Designing a minibinder against a Thermus SWIM zinc finger protein

A protein surface that mixes oily and charged side chains poses a chemical problem. A binder must cover the oily groups while leaving each nearby charge either a partner or access to water. The target here, a SWIM zinc finger family protein from Thermus (possibly one domain of it), presented such a surface, formed largely by helices.

Target sequence: MKTKTLPKRLEAVEAFLSRLEKAKALLREGRVEPLGGSLYLVQGSRPYLVDLEEASCTCPDWGRGHACKHLMAAYLHEKEKKPKEKRVEVRV

The starting binder had 73 residues and met the target with two helices joined by a loop.

Starting sequence: QQQQQQQQQQLQKIQRLLAKAEKFYDAFKSGDSGGQGKSKASSAFALIEKEGSQVIAELRALIAELKAELKKK

This is the structural model for those sequences.
Amino acid sequence: MKTKTLPKRLEAVEAFLSRLEKAKALLREGRVEPLGGSLYLVQGSRPYLVDLEEASCTCPDWGRGHACKHLMAAYLHEKEKKPKEKRVEVRV
Amino acid sequence: QQQQQQQQQQLQKIQRLLAKAEKFYDAFKSGDSGGQGKSKASSAFALIEKEGSQVIAELRALIAELKAELKKK
Repeated sequence: MKTKTLPKRLEAVEAFLSRLEKAKALLREGRVEPLGGSLYLVQGSRPYLVDLEEASCTCPDWGRGHACKHLMAAYLHEKEKKPKEKRVEVRV
Repeated sequence: QQQQQQQQQQLQKIQRLLAKAEKFYDAFKSGDSGGQGKSKASSAFALIEKEGSQVIAELRALIAELKAELKKK
């Protein structure tokens, strides 16, 4: 019925992009640690447990209907680690 | 005049946000190839993909609305 104002519509968009940027920073800073299976430990303001199979995180932001930055960071780690531990820096 | 300048600045900002969102979203989707099958991360992908697609659709709608408002002037 009533549409949200432009600032409110942008708020959700900017929040998503901000979480994505923060997730990439967590990954670059080495704050994402695989624990085995679908589980990850992510060092935000304190350590949080992430489960990619359940799409869950123990952080206070969890349960608000969107992916928190810790979940995004763990997902990026899982996706980007697929076959990349292979060493190709030296051919000889 | 100031209103027109502000609307143009908002449009440029939203266009930059869309470009950024599309780049990130494409990286999410292309790396996972749709997430079908027995991936241990398929629930996380589905949640992130749903929100990402909604963000892109909203940005495209906002761009269309602002361009229409600028033409009405």

All structures and effects on binding described here came from computation, with no experimental measurement. In each round, a script applied a set of changes to the running best, initially the starting design. Residues belong to the binder unless marked as the target's.

Round 1. Q6M+F28Y+G31M, all in the first helix, reduced predicted binding. F28 had rested against target L20, Y75 and L76, with a backbone hydrogen bond to target K79. Y28 held none of these as the binder shifted. M31 reached target K79, while position 6 remained out of contact. The lost aromatic packing may have outweighed what the methionine added.

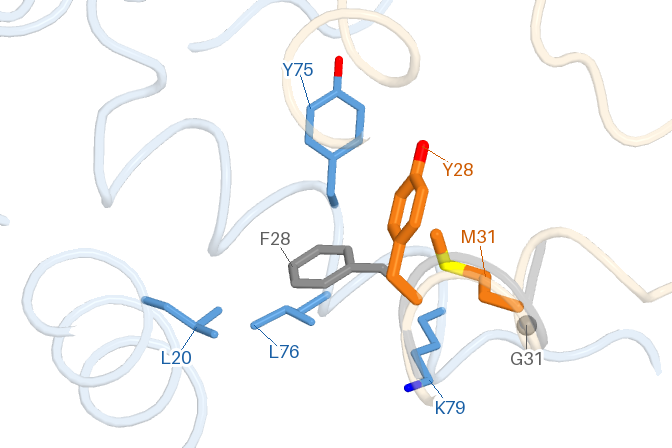
F28Y and G31M near target L20, Y75, L76 and K79, with old side chains gray, new ones orange and target residues blue. Here and below, any dashes link polar atoms that lie close in one sampled model; the text goes by what most predictions agree on, which may be fewer bonds.

Round 2. F28Y+E51H was disfavored by the calculation. Y28 kept target L20 and L76 but lost target Y75 and K79. In the second helix, E51 had formed a salt bridge with target R19, hydrogen-bonded to the backbone of target A67 and lain against target F16 and H66. H51 retained only target F16. Either change could have been responsible.

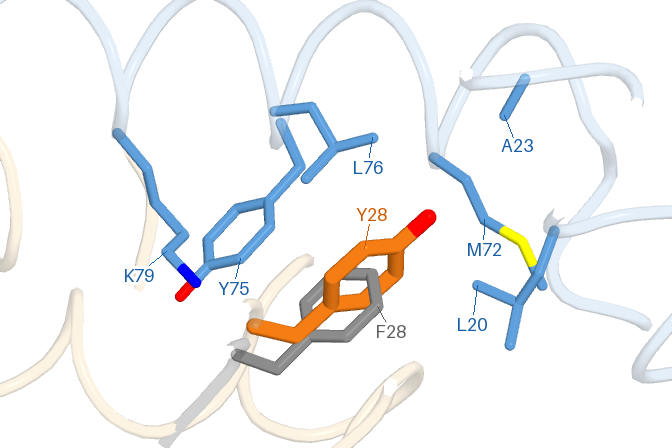
F28Y among target L20, M72, Y75, L76 and K79.

Round 3. With K40Y+G52A+L62K, predicted affinity fell. The loop residue K40 had touched target G37, S38 and E53 and paired its charge with target E78, whereas the uncharged Y40 found no steady partner. In the second helix, A52 gained packing on target F16, but K62 lost the leucine's contacts with target L6 and R9. Removing a paired charge and putting a new one beside target leucines were both plausible costs.

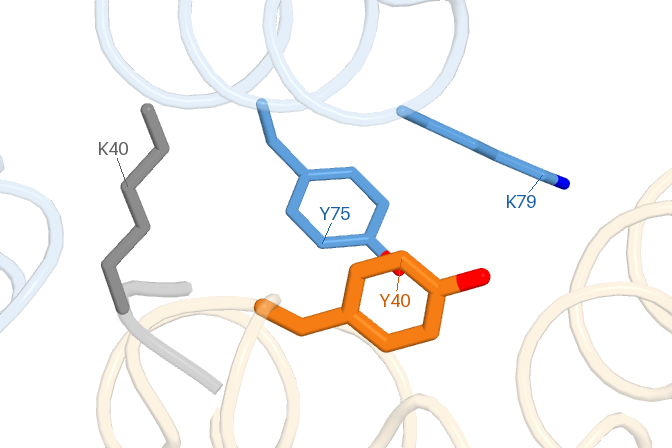
K40Y near target Y75 and K79, with the old binder laid onto the new pose.

Round 4. Q10M+E51H+V55F brought a large predicted loss. The variant could not be placed reliably on the target, so its contacts were unknown. Previously Q10 had touched target L6, and V55 had sat against target V13 and F16. A phenylalanine may have been too bulky for the valine's place, although that change was not tested alone.

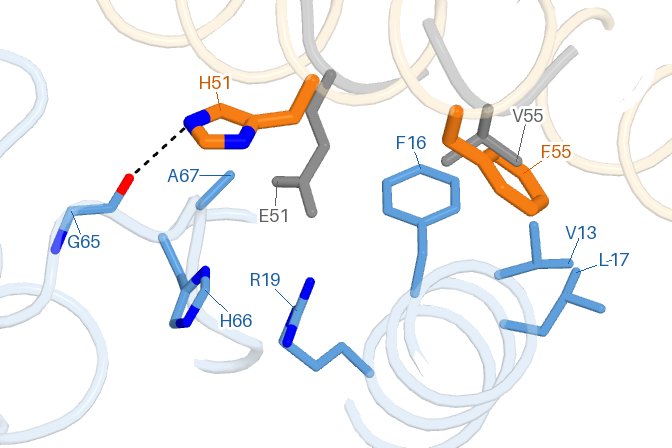
E51H and V55F near target V13, F16, L17, R19 and A67.

Round 5. Predicted binding was reduced by L17E+A21S+E65D. In the first helix, E17 still lay against target L17 and S21 only grazed it. At the other end of the chain, D65 preserved the salt bridge to target R9. Elsewhere, A27 lost its backbone bond to target K79 and F28 left target L20. Placing polar groups beside a leucine may have unsettled the first helix.

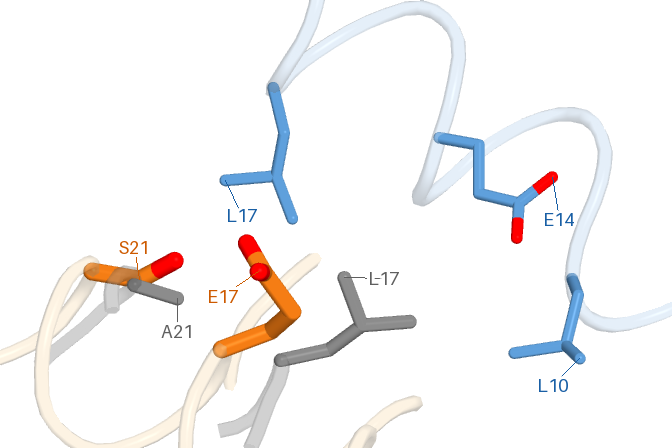
L17E and A21S beside target L10, E14 and L17.

Round 6. K20Y+F24E+G37E improved predicted binding and became the running best. Y20 replaced the lysine's salt bridge to target E21 with a hydrogen bond and added packing on target L17, a job suited to a ring with a polar tip. E24 kept the phenylalanine's contact with target L20 and formed a salt bridge with target K24, despite lying near the like charge of target E21. E37, in the loop, had no steady contact, so the first-helix pair seemed the likelier source of the gain.

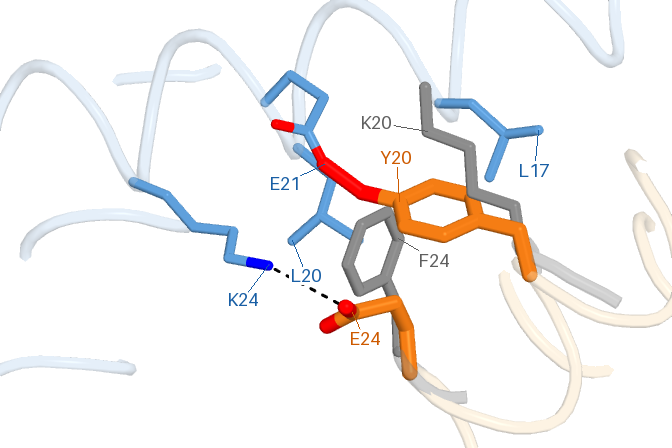
K20Y and F24E facing target L17, L20, E21 and K24.

Round 7. The calculation disfavored A44G+I48L, both in the second helix. G44 kept the backbone hydrogen bond to target L52 but lost the alanine's packing on target L52 and L71. L48 still met target M72 and Y75 and added target A67. Glycine removes a methyl group and tends to destabilize helices, making it the more obvious suspect.

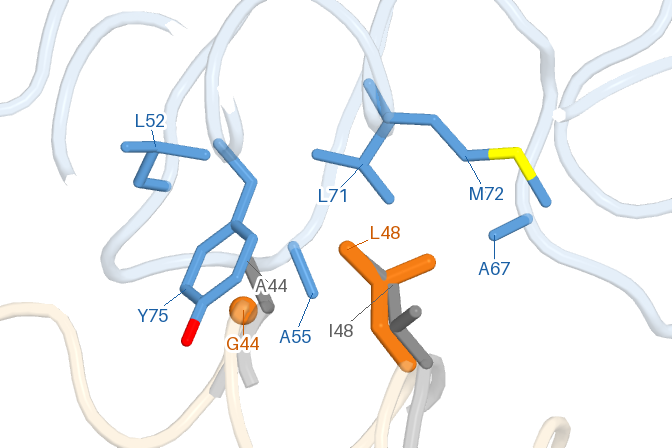
A44G and I48L near target L52, A67, L71, M72 and Y75.

Round 8. Predicted affinity fell sharply with A27K+K40N+E51N+L62W. K27 lacked the backbone bond to target K79. The neutral N40 and N51 stayed in contact but gave up the salt bridges to target E78 and R19, respectively. W62 added target L10 to its neighbors. The lost polar pairings probably contributed, and the extra packing evidently did not compensate.

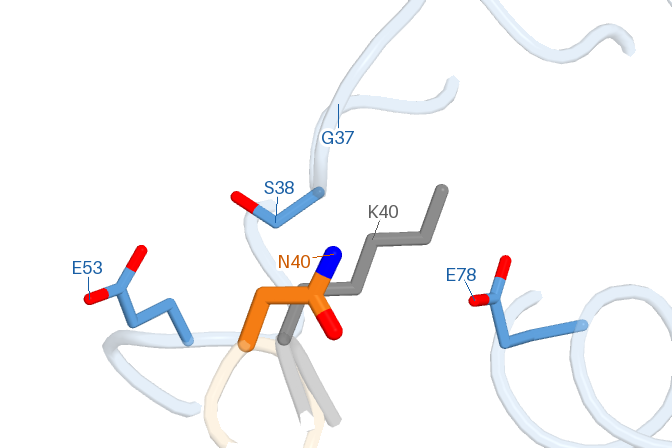
K40N beside target G37, S38, E53 and E78.

Round 9. K29W+E51N+E58Y+E65Y gave a predicted loss. The aromatic residues all found partners: W29 met target F16, Y58 met target R9, A12 and V13, and Y65 met target L6. However, the salt bridges from E58 and E65 to target R9 disappeared, as did the one from E51 to target R19. This suggested that rings were poor substitutes for acids around these arginines.

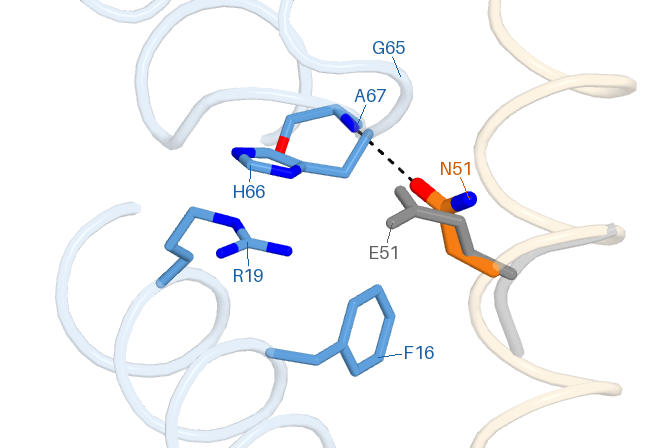
E51N near target F16, R19, H66 and A67.

Round 10. Y20K+E24F+E49I+A61R was strongly disfavored by the calculation. No dependable binding arrangement emerged. The first two changes restored starting residues, removing the groups that had bonded to target E21 and K24. Yet the starting design had bound in the model with those residues, so reversal alone seemed an incomplete explanation. E49 had made no steady contact, but A61 had grazed target R9, which an arginine might repel.

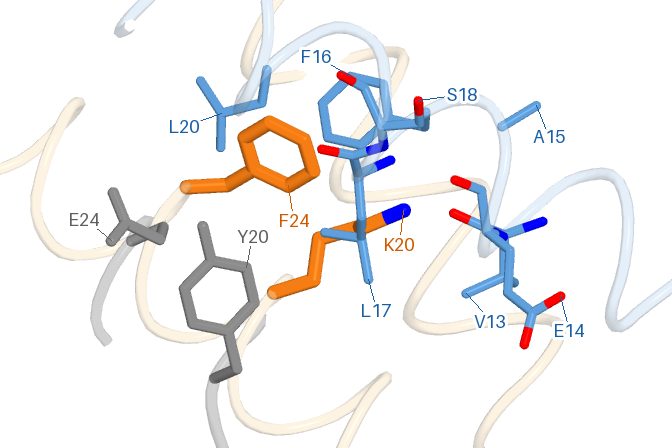
Y20K and E24F near target V13, F16, L17 and L20, with the variant laid onto the earlier design's pose.

Round 11. Predicted affinity rose with G31M+E51H, and both changes were carried forward. At the end of the first helix, M31 lay against target L76 and K79, supplying a flexible nonpolar chain where glycine had none. H51 packed against target F16 and A67, giving up the salt bridge to target R19, which was therefore dispensable here. Each change had earlier lost alongside F28Y, casting suspicion on that tyrosine, though the running best had also changed since.

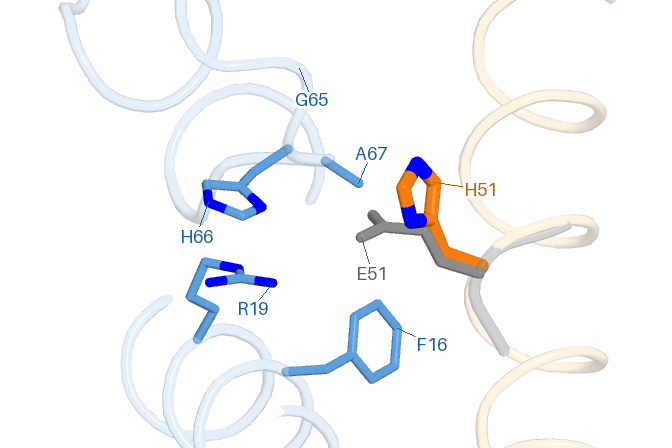
E51H beside target F16, R19, H66 and A67.

Round 12. S30A+F45Y left predicted binding essentially unchanged, and the running best stayed. Position 30 had no steady contact in either form. In the second helix, Y45 rested on target Y75 as F45 had, so the added hydroxyl appeared to be tolerated without benefit.

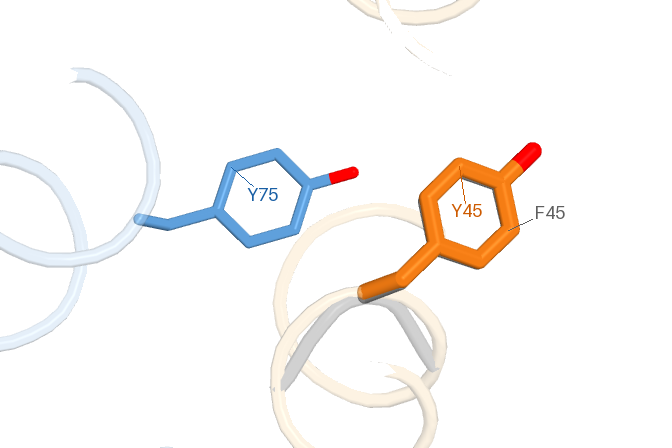
F45Y against target Y75.

Round 13. D32A+S43R+G52L+L62M produced a predicted gain and became the running best. In the loop, A32 relinquished the aspartate's bonds to target Y75 and K79, and E37 took them over. R43 exchanged the serine's hydrogen bond to the backbone of target E53 for packing there and a salt bridge with target E54. L52 covered target F16, which glycine had only skimmed, and M62 reached target L10 as well as target L6 and R9. Charge pairing and fuller nonpolar coverage could both have helped.

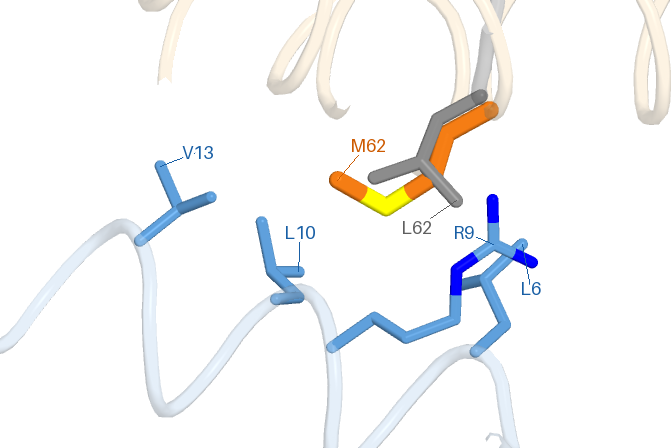
L62M among target L6, R9, L10 and V13.

Round 14. Predicted affinity fell with S30A+K40P+F45Y. P40 made a backbone hydrogen bond to target E53 but lost the lysine's packing on target G37 and S38 and its salt bridge to target E78. E37 also let go of target Y75 and K79. Because the other two changes had been neutral in round 12, the rigid, uncharged proline was the probable cause.

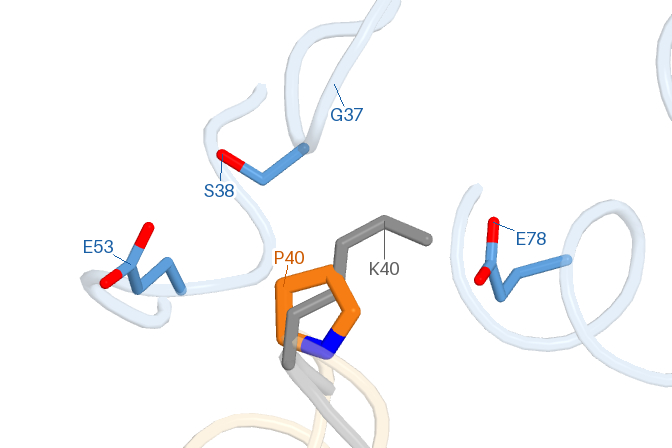
K40P near target G37, S38, E53 and E78.

Round 15. A large predicted loss followed M31G+L47K+L52I+M62I. G31 gave up the methionine's hold on target L76 and K79, and E37 again lost its partners. K47 touched target A67, bringing a charge into a mostly nonpolar area that the leucine had skirted. I52 kept target F16, but I62 no longer reached target L10. Several costs probably accumulated.

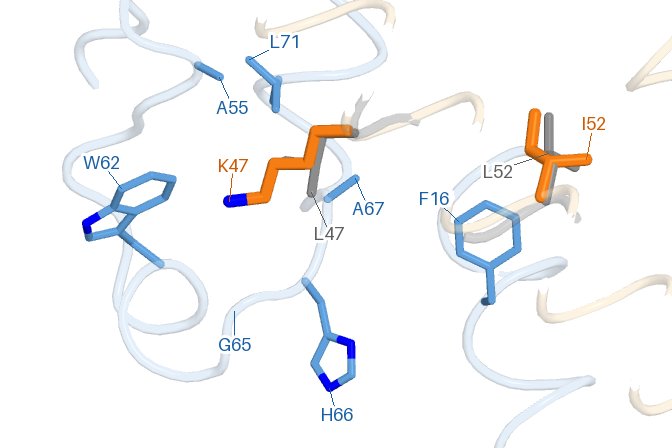
L47K and L52I near target F16, A55, W62, A67 and L71.

Round 16. F45Y+E49L made no appreciable difference to predicted binding and was not kept. Y45 again lay on target Y75, and position 49 remained out of steady contact. F28 regained target L20 and L76, a reminder that added contacts need not bring a predicted gain.

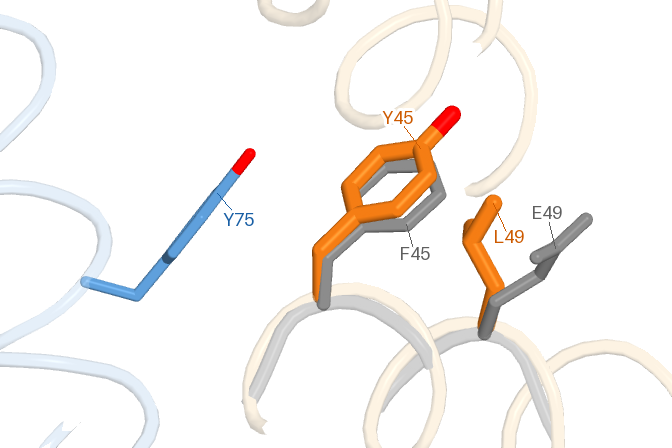
F45Y and E49L with target Y75.

Round 17. A32V+A44L+F45L+E58S greatly reduced predicted binding. The larger L44 met target L71 and Y75 in place of target L52 and A55, while A41 lost target L52 and Y75, suggesting that the start of the second helix had been displaced. L45 scarcely reached target Y75, and V32 had no steady partner. S58 lost the salt bridge to target R9 and most of the packing on target R9 and V13. No single cause could be separated.

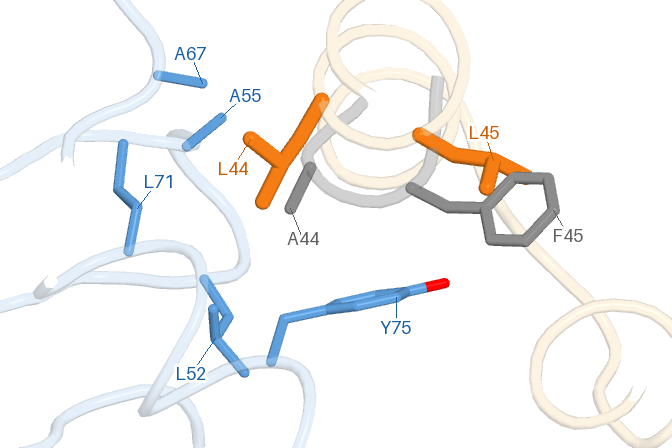
A44L and F45L near target L52, A55, L71 and Y75.

Round 18. Predicted binding was about the same with Q36K+V55A, so the running best was retained. Loop position 36 made no steady contact either way. A55 largely withdrew from the valine's partners, target V13, F16 and L17, while binder L17 picked up target E14. The contacts did not clearly explain why the lost packing cost so little.

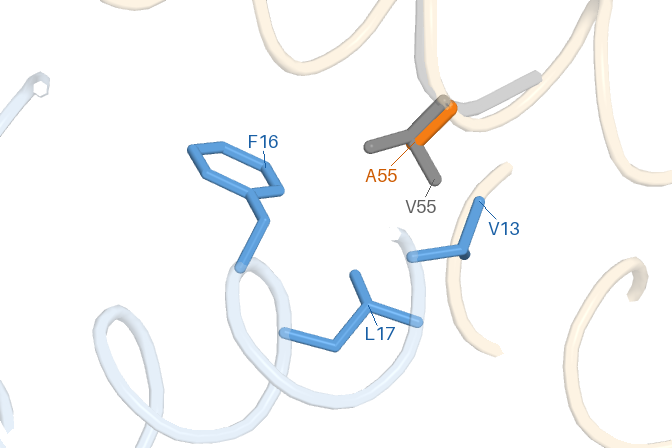
V55A facing target V13, F16 and L17.

The overall best was the design from round 13, carrying K20Y+F24E+G31M+D32A+G37E+S43R+E51H+G52L+L62M. It showed a large predicted gain over the start and a confidently modelled interface.

Final sequence: QQQQQQQQQQLQKIQRLLAYAEKEYDAFKSMASGGQEKSKASRAFALIEKHLSQVIAELRAMIAELKAELKKK

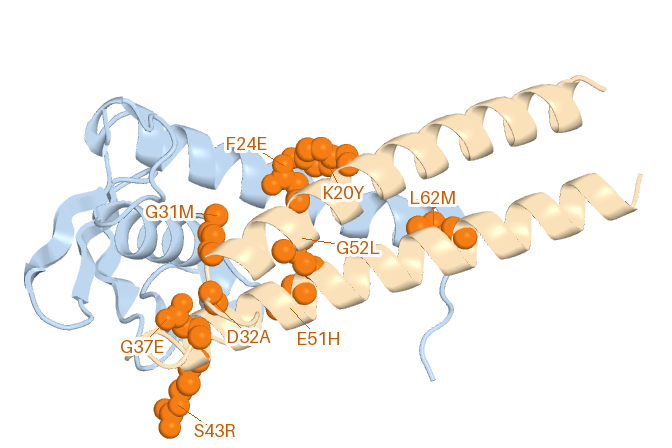
The whole final complex, with the target pale blue, the binder pale orange and side chains that differ from the start shown as orange spheres.

The predictions favored nonpolar coverage along the target's helices, flanked by matched charges. M62 covered target L6 and L10, H51 and L52 met target F16, and Y20 lay on target L17 while bonding to target E21. F28, F45 and I48 gathered around target Y75, with M31 on target L76 and K79. Position 45 accepted either phenylalanine or tyrosine, position 44 seemed best as alanine, and position 55 tolerated valine or alanine.

Around that packing, the calculation favored designs with acids at 24, 37, 58 and 65, facing target K24, K79 and R9, and bases at 40 and 43, facing target E78 and E54. It disfavored sets that replaced K40 or E58, put tyrosine at 28 or glycine or leucine at 44, added bulk at 55, or introduced charges at 17, 47 or 62. Because changes always came in groups, these preferences remained inferences, with the lysine at 40 among the better supported.